# Reshaping a minibinder against a Rhodospirillales glutaredoxin

The target is a glutaredoxin from Rhodospirillales, a member of a family of small thiol-disulfide redox proteins. The site lies where its C-terminal helices meet neighbouring strands.

Target sequence: MKVEIYTKETCMFCHKAKAWFAEHNIPYEEKDVGTTAAFSAMQERVPGAKTVPQILIDGHVIGGWDNLSAYAEPILKKLRTAYPA

Starting minibinder, 66 residues: MSVEEIIERIRRVFPEEEMRKVERVIRRRAAAGGDIEEIAAVFFAGDIEKNGPALFRWLFSDEYND

This is the structural model for those sequences.
């Protein structure tokens, strides 16, 4: 199970999302979108994305921090099948 | 929002045969005291016709076979 987070260097909600995964001991791959090419690559993975963060788990688009926090319980349940507490 | 309201609003975004499984999962979670508002957020926090069904299938896939 692979967690990917698209981020920018100065992004408060990106830090919140990363902190949430770290607090729960869930590894993640951070993908910086500081270039036009990197941002376009994010939009290919997440059609219509205009902001960071964008969170994907096993290729499933979760969305940003608001989405992660809104349905954190079912997300954590899926993650715990691969990353026991 | 009630379980019935959630089911009625999502009926058009799943195939009819899958909708029976979706209803079962939603009703099972409600009966177990689960947070129905979290389920609603999966569908209504984004584009319901585009992202909600795929995310729901993945999040609750383990419950489809119970």
């Amino acid at each position: 199970m692979k967690v990917e987070i698209y981020t920018k260097e100065t992004c408060m909600f990106c830090h919140k999302a990363k902190a949430w995964f770290a607090e729960h001991n869930i590894p993640y791959e951070e993908k910086d979108v500081g270039t036009t090419a990197a941002f376009s690559a994010m939009q290919e993975r997440v059609p219509g994305a205009k902001t960071v963060p964008q969170i994907l788990i096993d290729g499933h688009v979760i969305g940003g921090w608001d989405n992660l926090s809104a349905y954190a319980e079912p997300i954590l349940k899926k993650l715990r099948t691969a990353y026991p507490a | 929002m009630s379980v019935e309201e959630i089911i009625e609003r999502i009926r058009r975004v799943f195939p009819e045969e899958e909708m029976r499984k979706v209803e079962r999962v939603i009703r099972r979670r409600a009966a177990a005291g689960g947070d129905i508002e979290e389920i609603a957020a999966v569908f209504f926090a984004g584009d319901i016709e585009k992202n909600g069904p795929a995310l729901f299938r993945w999040l609750f896939s383990d419950e489809y076979n119970d």

On the target, the strands contribute I57, H60, V61 and I62, while the helices contribute N67, A70, Y71, P74, I75 and K78. All structures and binding changes here are computational predictions, not observations. Each mutant is built on and compared with the current lead, initially the starting design.

## L55→I

Binder L55, in helix 4, rests against target Y71. Is L55→I predicted to enhance binding?

No, predicted binding is essentially unaltered. Isoleucine reaches target I62 as well as Y71, but the binder shifts and its R29 loses a salt bridge to target E73. Gains and losses may cancel, and the replacement is not kept.

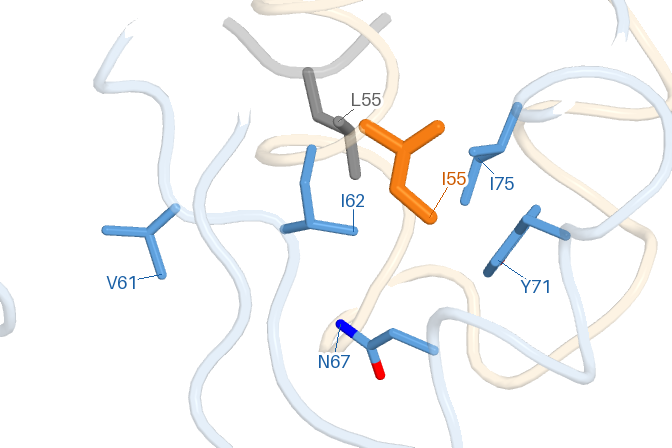
L55→I beside target I62 and Y71, with the old side chain gray, the new one orange and target residues blue. Throughout, dashed lines are the polar contacts of just the one model drawn; the text goes by what most predictions agree on, which may be fewer bonds.

## A41→V, A45→S and L59→Q

Binder A41 in helix 3 contacts target Y71, loop residue A45 grazes target N67 and Y71, and L59 in helix 4 covers target P74 and I75. Would you expect these replacements to help the binder engage?

No, they should hinder engagement, and the mutant cannot be placed reliably. Polar glutamine may suit the nonpolar patch poorly, though any of the three could be responsible.

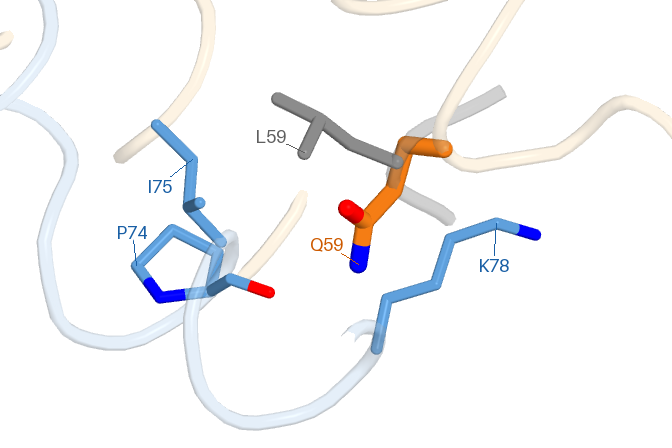
L59→Q with target P74, I75 and K78.

## E38→G, L59→W and E63→V

Binder E38, in helix 3, sits near the like-charged target E73. Binder L59 lies on target P74 and I75, and binder E63 pairs with target K77. Is this mutant stronger or weaker than the current lead?

It is predicted to be weaker, with no dependable binding geometry. A lost salt bridge, a bulky tryptophan or a helix loosened by glycine could each outweigh the relief of charge repulsion.

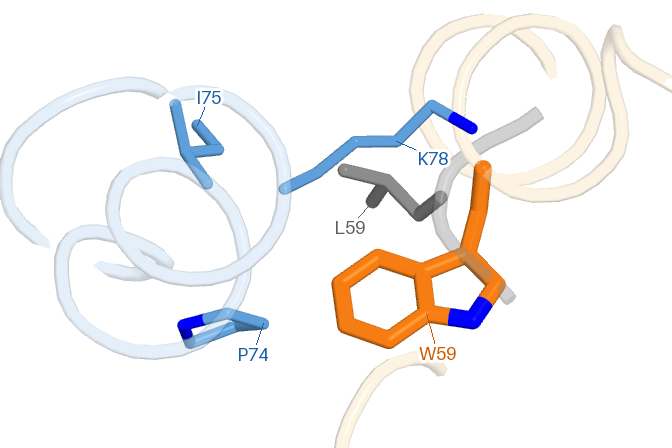
L59→W with target P74, I75 and K78.

## W58→H, F60→R and S61→D

In binder helix 4, W58 lies against target I57, H60 and K78, hydrogen bonding to the last two. Binder F60 touches target P74, and binder S61 hydrogen bonds to target K78. Does replacing all three enhance binding?

No, predicted binding falls sharply, and no clear pose emerges. Trading two aromatic, largely nonpolar side chains for polar ones probably costs packing, but the individual effects cannot be separated.

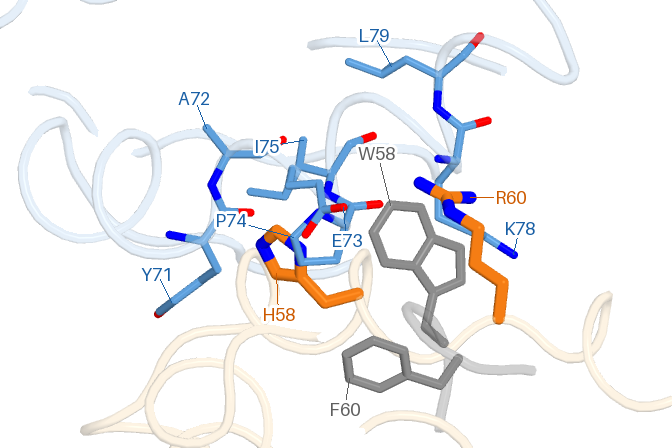
W58→H and F60→R, overlaid on the earlier design's pose, near target P74, I75 and K78.

## W58→M

Binder W58 both packs and hydrogen bonds in the space lined by target I57, H60 and K78. Would you expect methionine to help here?

No, modelled engagement seems unaffected. M58 retains those neighbours and adds target I62, while the hydrogen bonds disappear and the pose shifts. A flexible nonpolar chain can apparently stand in for the ring. The current lead keeps tryptophan.

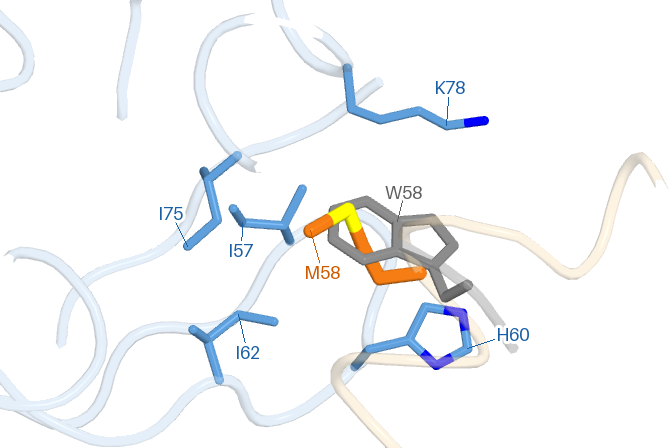
W58→M with target I57, H60, I62, I75 and K78.

## W58→R

Arginine now replaces the same tryptophan beside target I57, H60 and K78. Is this a stronger or weaker binder?

It is much weaker in the prediction, and its placement is uncertain. Arginine would bring a positive charge into a partly nonpolar site next to target K78, which is probably costly.

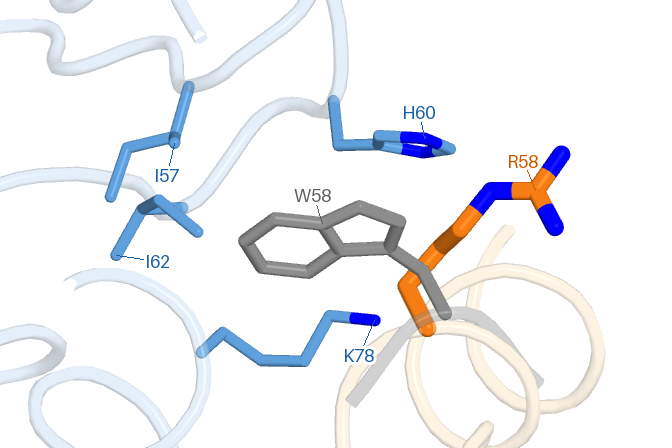
W58→R, overlaid on the earlier design's pose, with target I57, H60, I62 and K78.

## W58→N

Binder W58 spans from the target's strand residues I57 and H60 to its helical K78. Does asparagine there enhance binding?

No, it greatly reduces predicted binding, leaving no trustworthy pose. Asparagine is likely too short and polar for a space that tryptophan and methionine can both fill.

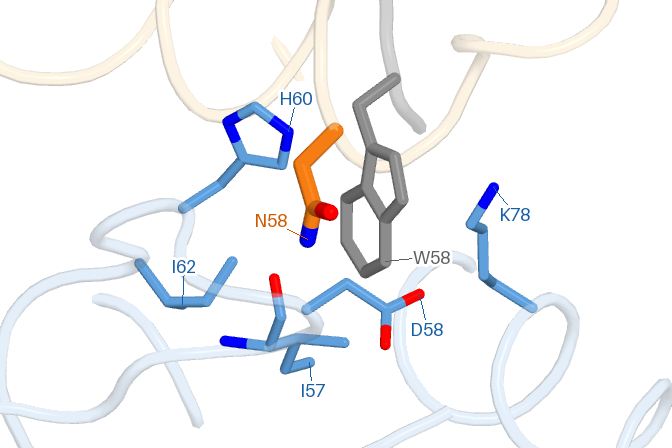
W58→N with target I57, D58, H60, I62 and K78.

## L59→Y

Binder L59 sits on target P74 and I75. Would you expect tyrosine to help?

No, computed engagement is about the same, so leucine stays. Y59 contacts target P74 and K78, with a backbone hydrogen bond to the latter. The binder shifts, however, and its F60 leaves target P74 while its R29 loses a salt bridge, perhaps an even trade.

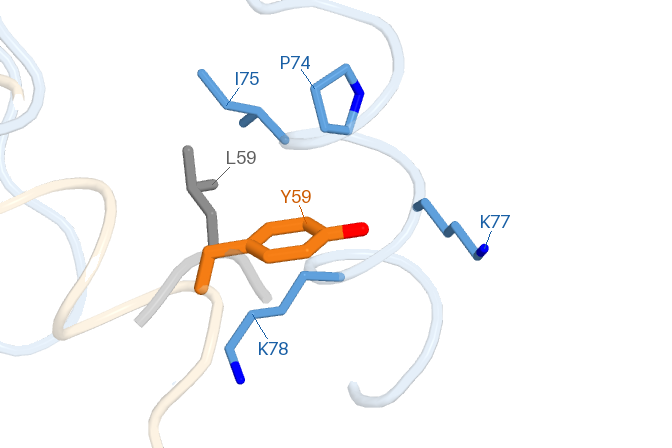
L59→Y with target P74, I75, K77 and K78.

## L55→F

Binder L55 leans on the ring of target Y71. Is the phenylalanine mutant stronger or weaker?

Weaker, according to the prediction, which finds no convincing placement. Since leucine and isoleucine both fit, the larger, rigid ring may crowd this position. The starting design remains the current lead.

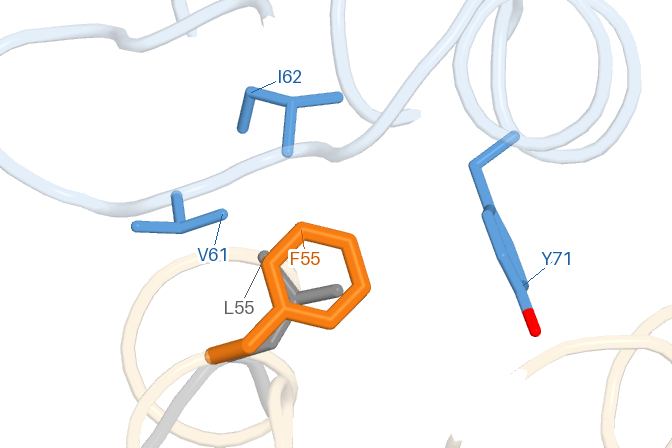
L55→F with target V61, I62 and Y71.

## A41→K, A54→S and L55→I

Binder A41 and L55 both touch target Y71, while A54 in binder helix 4 has no consistent partner. Does this combination enhance binding?

Yes, it enhances predicted binding, and all three replacements enter the current lead. Binder S54 meets target V61 and hydrogen bonds to its backbone, I55 spans target I62 and Y71, and K41 only brushes target Y71 and E73. Binder N51 also gains contact with target I62, though binder R29 loses its salt bridge.

A small hydroxyl suits exposed strand backbone, so better anchoring there is plausible. L55→I alone is neutral, but neither of the others is tested separately, so the gain belongs to the group.

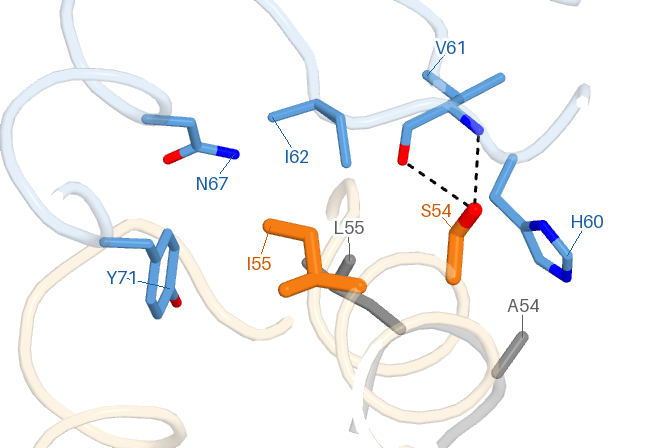
L55→I and A54→S with target V61, I62 and Y71.

## S61→N

Binder S61 hydrogen bonds to target K78. Would you expect asparagine to help?

No, predicted engagement seems unaffected. N61 bonds to the same lysine, suggesting that either small polar side chain serves. Serine stays.

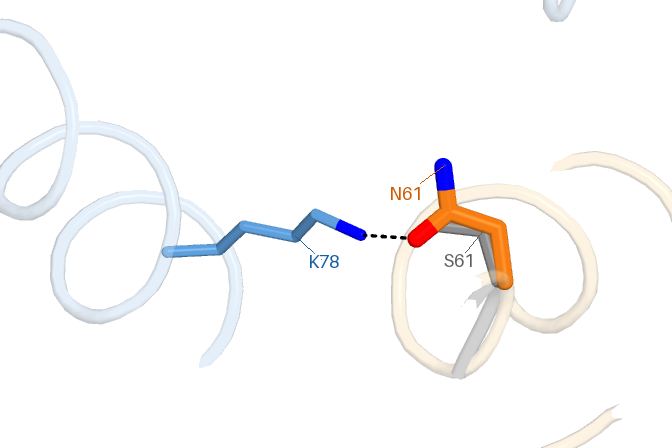
S61→N with target K78.

## W58→M alongside K41, S54 and I55

In the current lead, binder W58 contacts target M1, I57, H60, I75, K78 and L79, with hydrogen bonds to target D58 and K78. Is the methionine mutant stronger or weaker in this setting?

It is predicted to be stronger, and becomes the current lead. M58 nestles among target I57, H60, I62 and I75. Target K78 gains a salt bridge with binder D62 and loses its bond to binder S61.

Methionine's flexible chain may fit this isoleucine cluster better once the neighbouring positions have changed. The same replacement is neutral in the starting design, so its value depends on context.

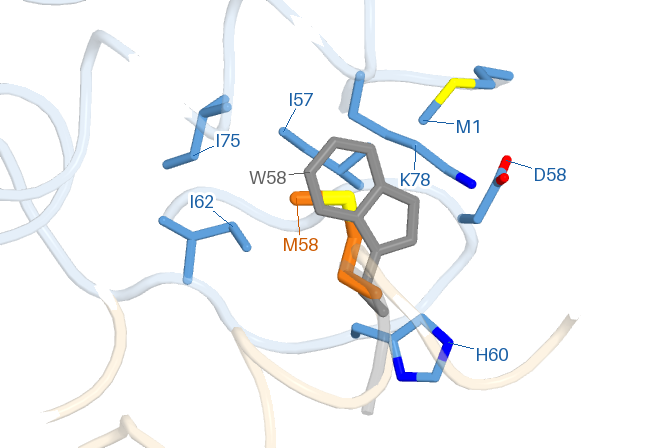
W58→M with target I57, H60, I62, I75 and K78.

## R57→K

Binder R57, in helix 4, only skims target H60. Does lysine enhance binding?

No, it reduces predicted binding. K57 keeps the charge and the glancing contact, while binder M58 loses target I62 and several contacts around target K78 rearrange. These mixed changes do not clearly explain the decline.

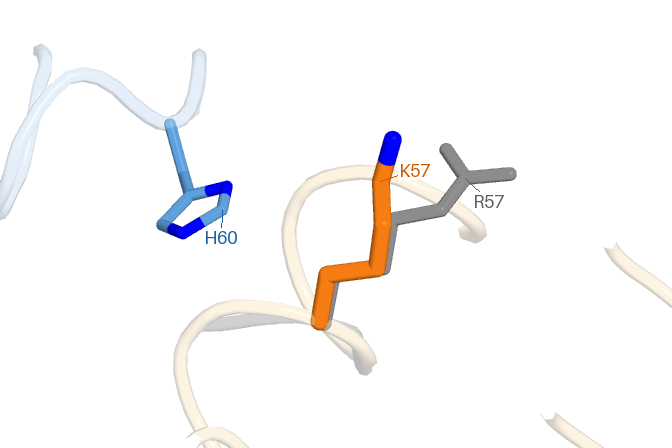
R57→K with target H60.

## L59→E

Binder L59 now lies against target P74 and K78 and makes a backbone hydrogen bond to that lysine. Would you expect glutamate to help?

No, it should hinder engagement severely, and the mutant has no reliable pose. Despite the nearby positive charge, this spot probably needs a nonpolar surface against the proline ring and the lysine's hydrocarbon stem.

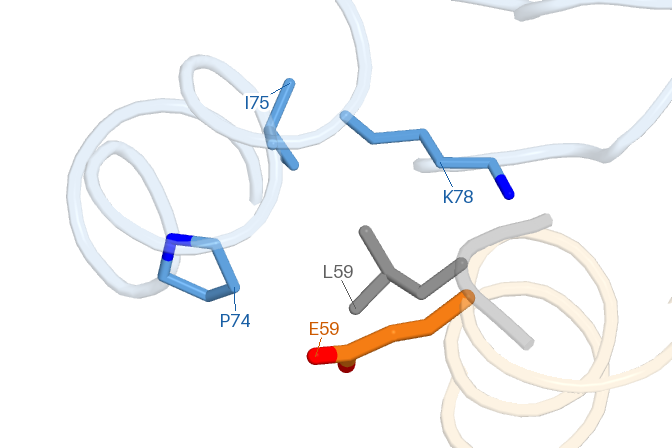
L59→E with target P74, I75 and K78.

## E38→P, K50→R and L59→E

Binder E38 forms a salt bridge with target K77, K50 in binder helix 4 grazes target D66 and N67, and binder L59 covers target P74 and K78. Is this mutant stronger or weaker?

It is predicted to be far weaker. Binder P38 loses the salt bridge and just reaches target P74, while R50 brushes target P47 and G48. Binder E59 retains leucine's contacts, but M58 loses target I75. L59→E is damaging alone and may account for much of this, although proline could also disturb helix 3.

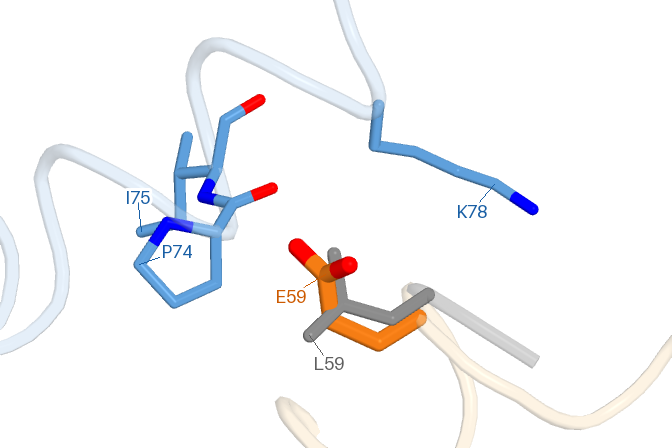
L59→E in the triple mutant, with target P74, I75 and K78.

## R57→H

Binder R57 makes only light contact with target H60. Does histidine enhance binding?

No, computed binding drops, even though H57 sits more fully against target H60. The contacts offer no explanation. Lysine also falls short here, so arginine seems to supply more than charge, and it stays.

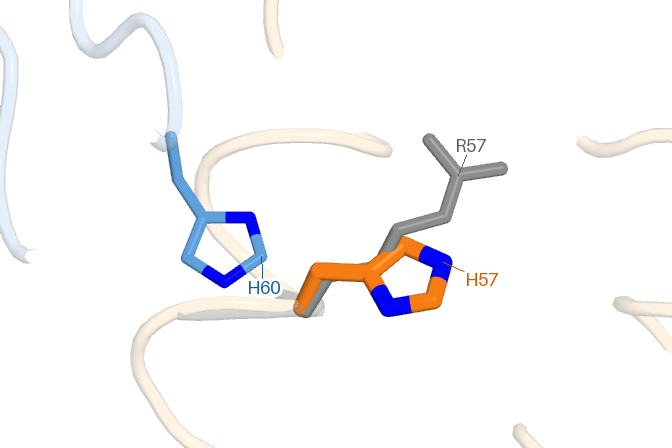
R57→H with target H60.

## D62→H

Binder D62, in helix 4, forms a salt bridge with target K78. Would you expect histidine to help?

No, modelled engagement seems unchanged. H62 hydrogen bonds to the same lysine, which may compensate for the lost charge pair. Aspartate is retained.

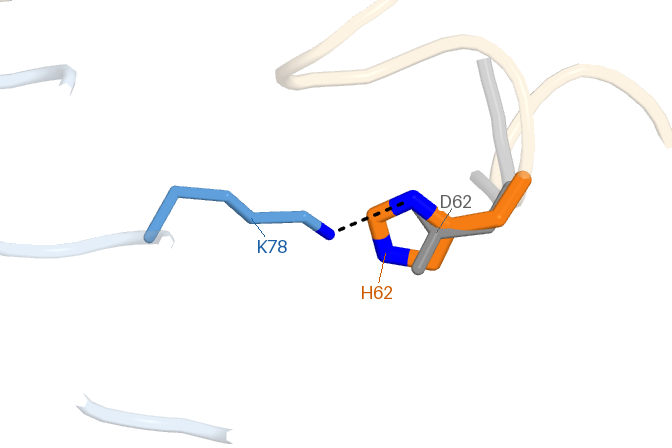
D62→H with target K78.

## I48→L

Binder I48, early in helix 4, makes no lasting contact with the target. Is the leucine mutant stronger or weaker than the current lead?

It is predicted to be far stronger, and the replacement is kept. L48 settles against target N67, A70 and Y71. Binder helix 3 also engages target Y71, through packing by K41 and V42 and a backbone hydrogen bond from E38, while binder A45 lets go. Leucine branches farther from the backbone than isoleucine, which probably lets it reach this patch and helps seat both helices around the tyrosine.

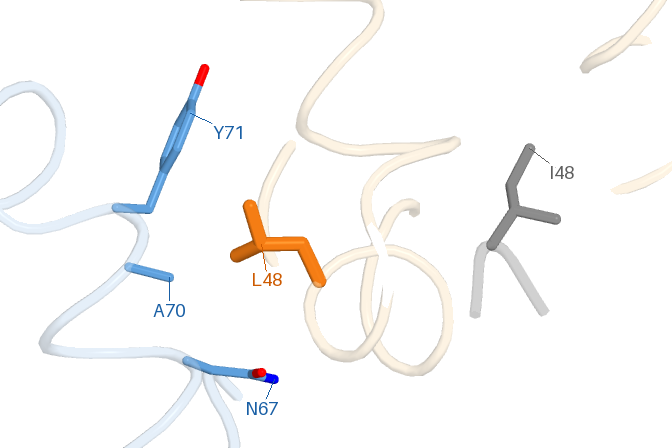
I48→L, with the old binder overlaid on the new pose, beside target N67, A70 and Y71.

## The resulting design

The best design carries A41→K, I48→L, A54→S, L55→I and W58→M. It is predicted to bind far better than the start, with a confidently modelled interface.

Final sequence: MSVEEIIERIRRVFPEEEMRKVERVIRRRAAAGGDIEEIAKVFFAGDLEKNGPSIFRMLFSDEYND

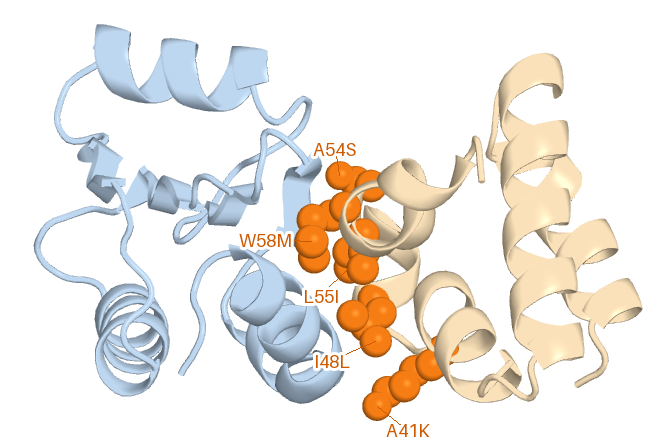
The whole final complex, with the target pale blue, the binder pale orange and side chains that differ from the start as orange spheres.

## What does this target want from a binder?

The predictions favor well-fitted nonpolar side chains along binder helix 4. Leucine at 48 covers target N67, A70 and Y71, and isoleucine at 55 bridges target I62 and Y71. Methionine at 58 fills the space among target I57, H60, I62 and I75. Leucine at 59 covers target P74 and K78, with tyrosine tolerated in the starting design. From helix 3, binder E38, K41 and V42 complete the packing around target Y71.

Around that core, they favor polar partners. Binder S54, adopted as part of a group, bonds to the backbone of target V61. Arginine is preferred at binder position 57 beside target H60, while aspartate or histidine at 62 can partner target K78.

They argue against arginine or asparagine at binder position 58, glutamate at 59, phenylalanine at 55, and lysine or histidine at 57. Within the core, matching the target's nonpolar shape appears more useful than pairing with a nearby charge.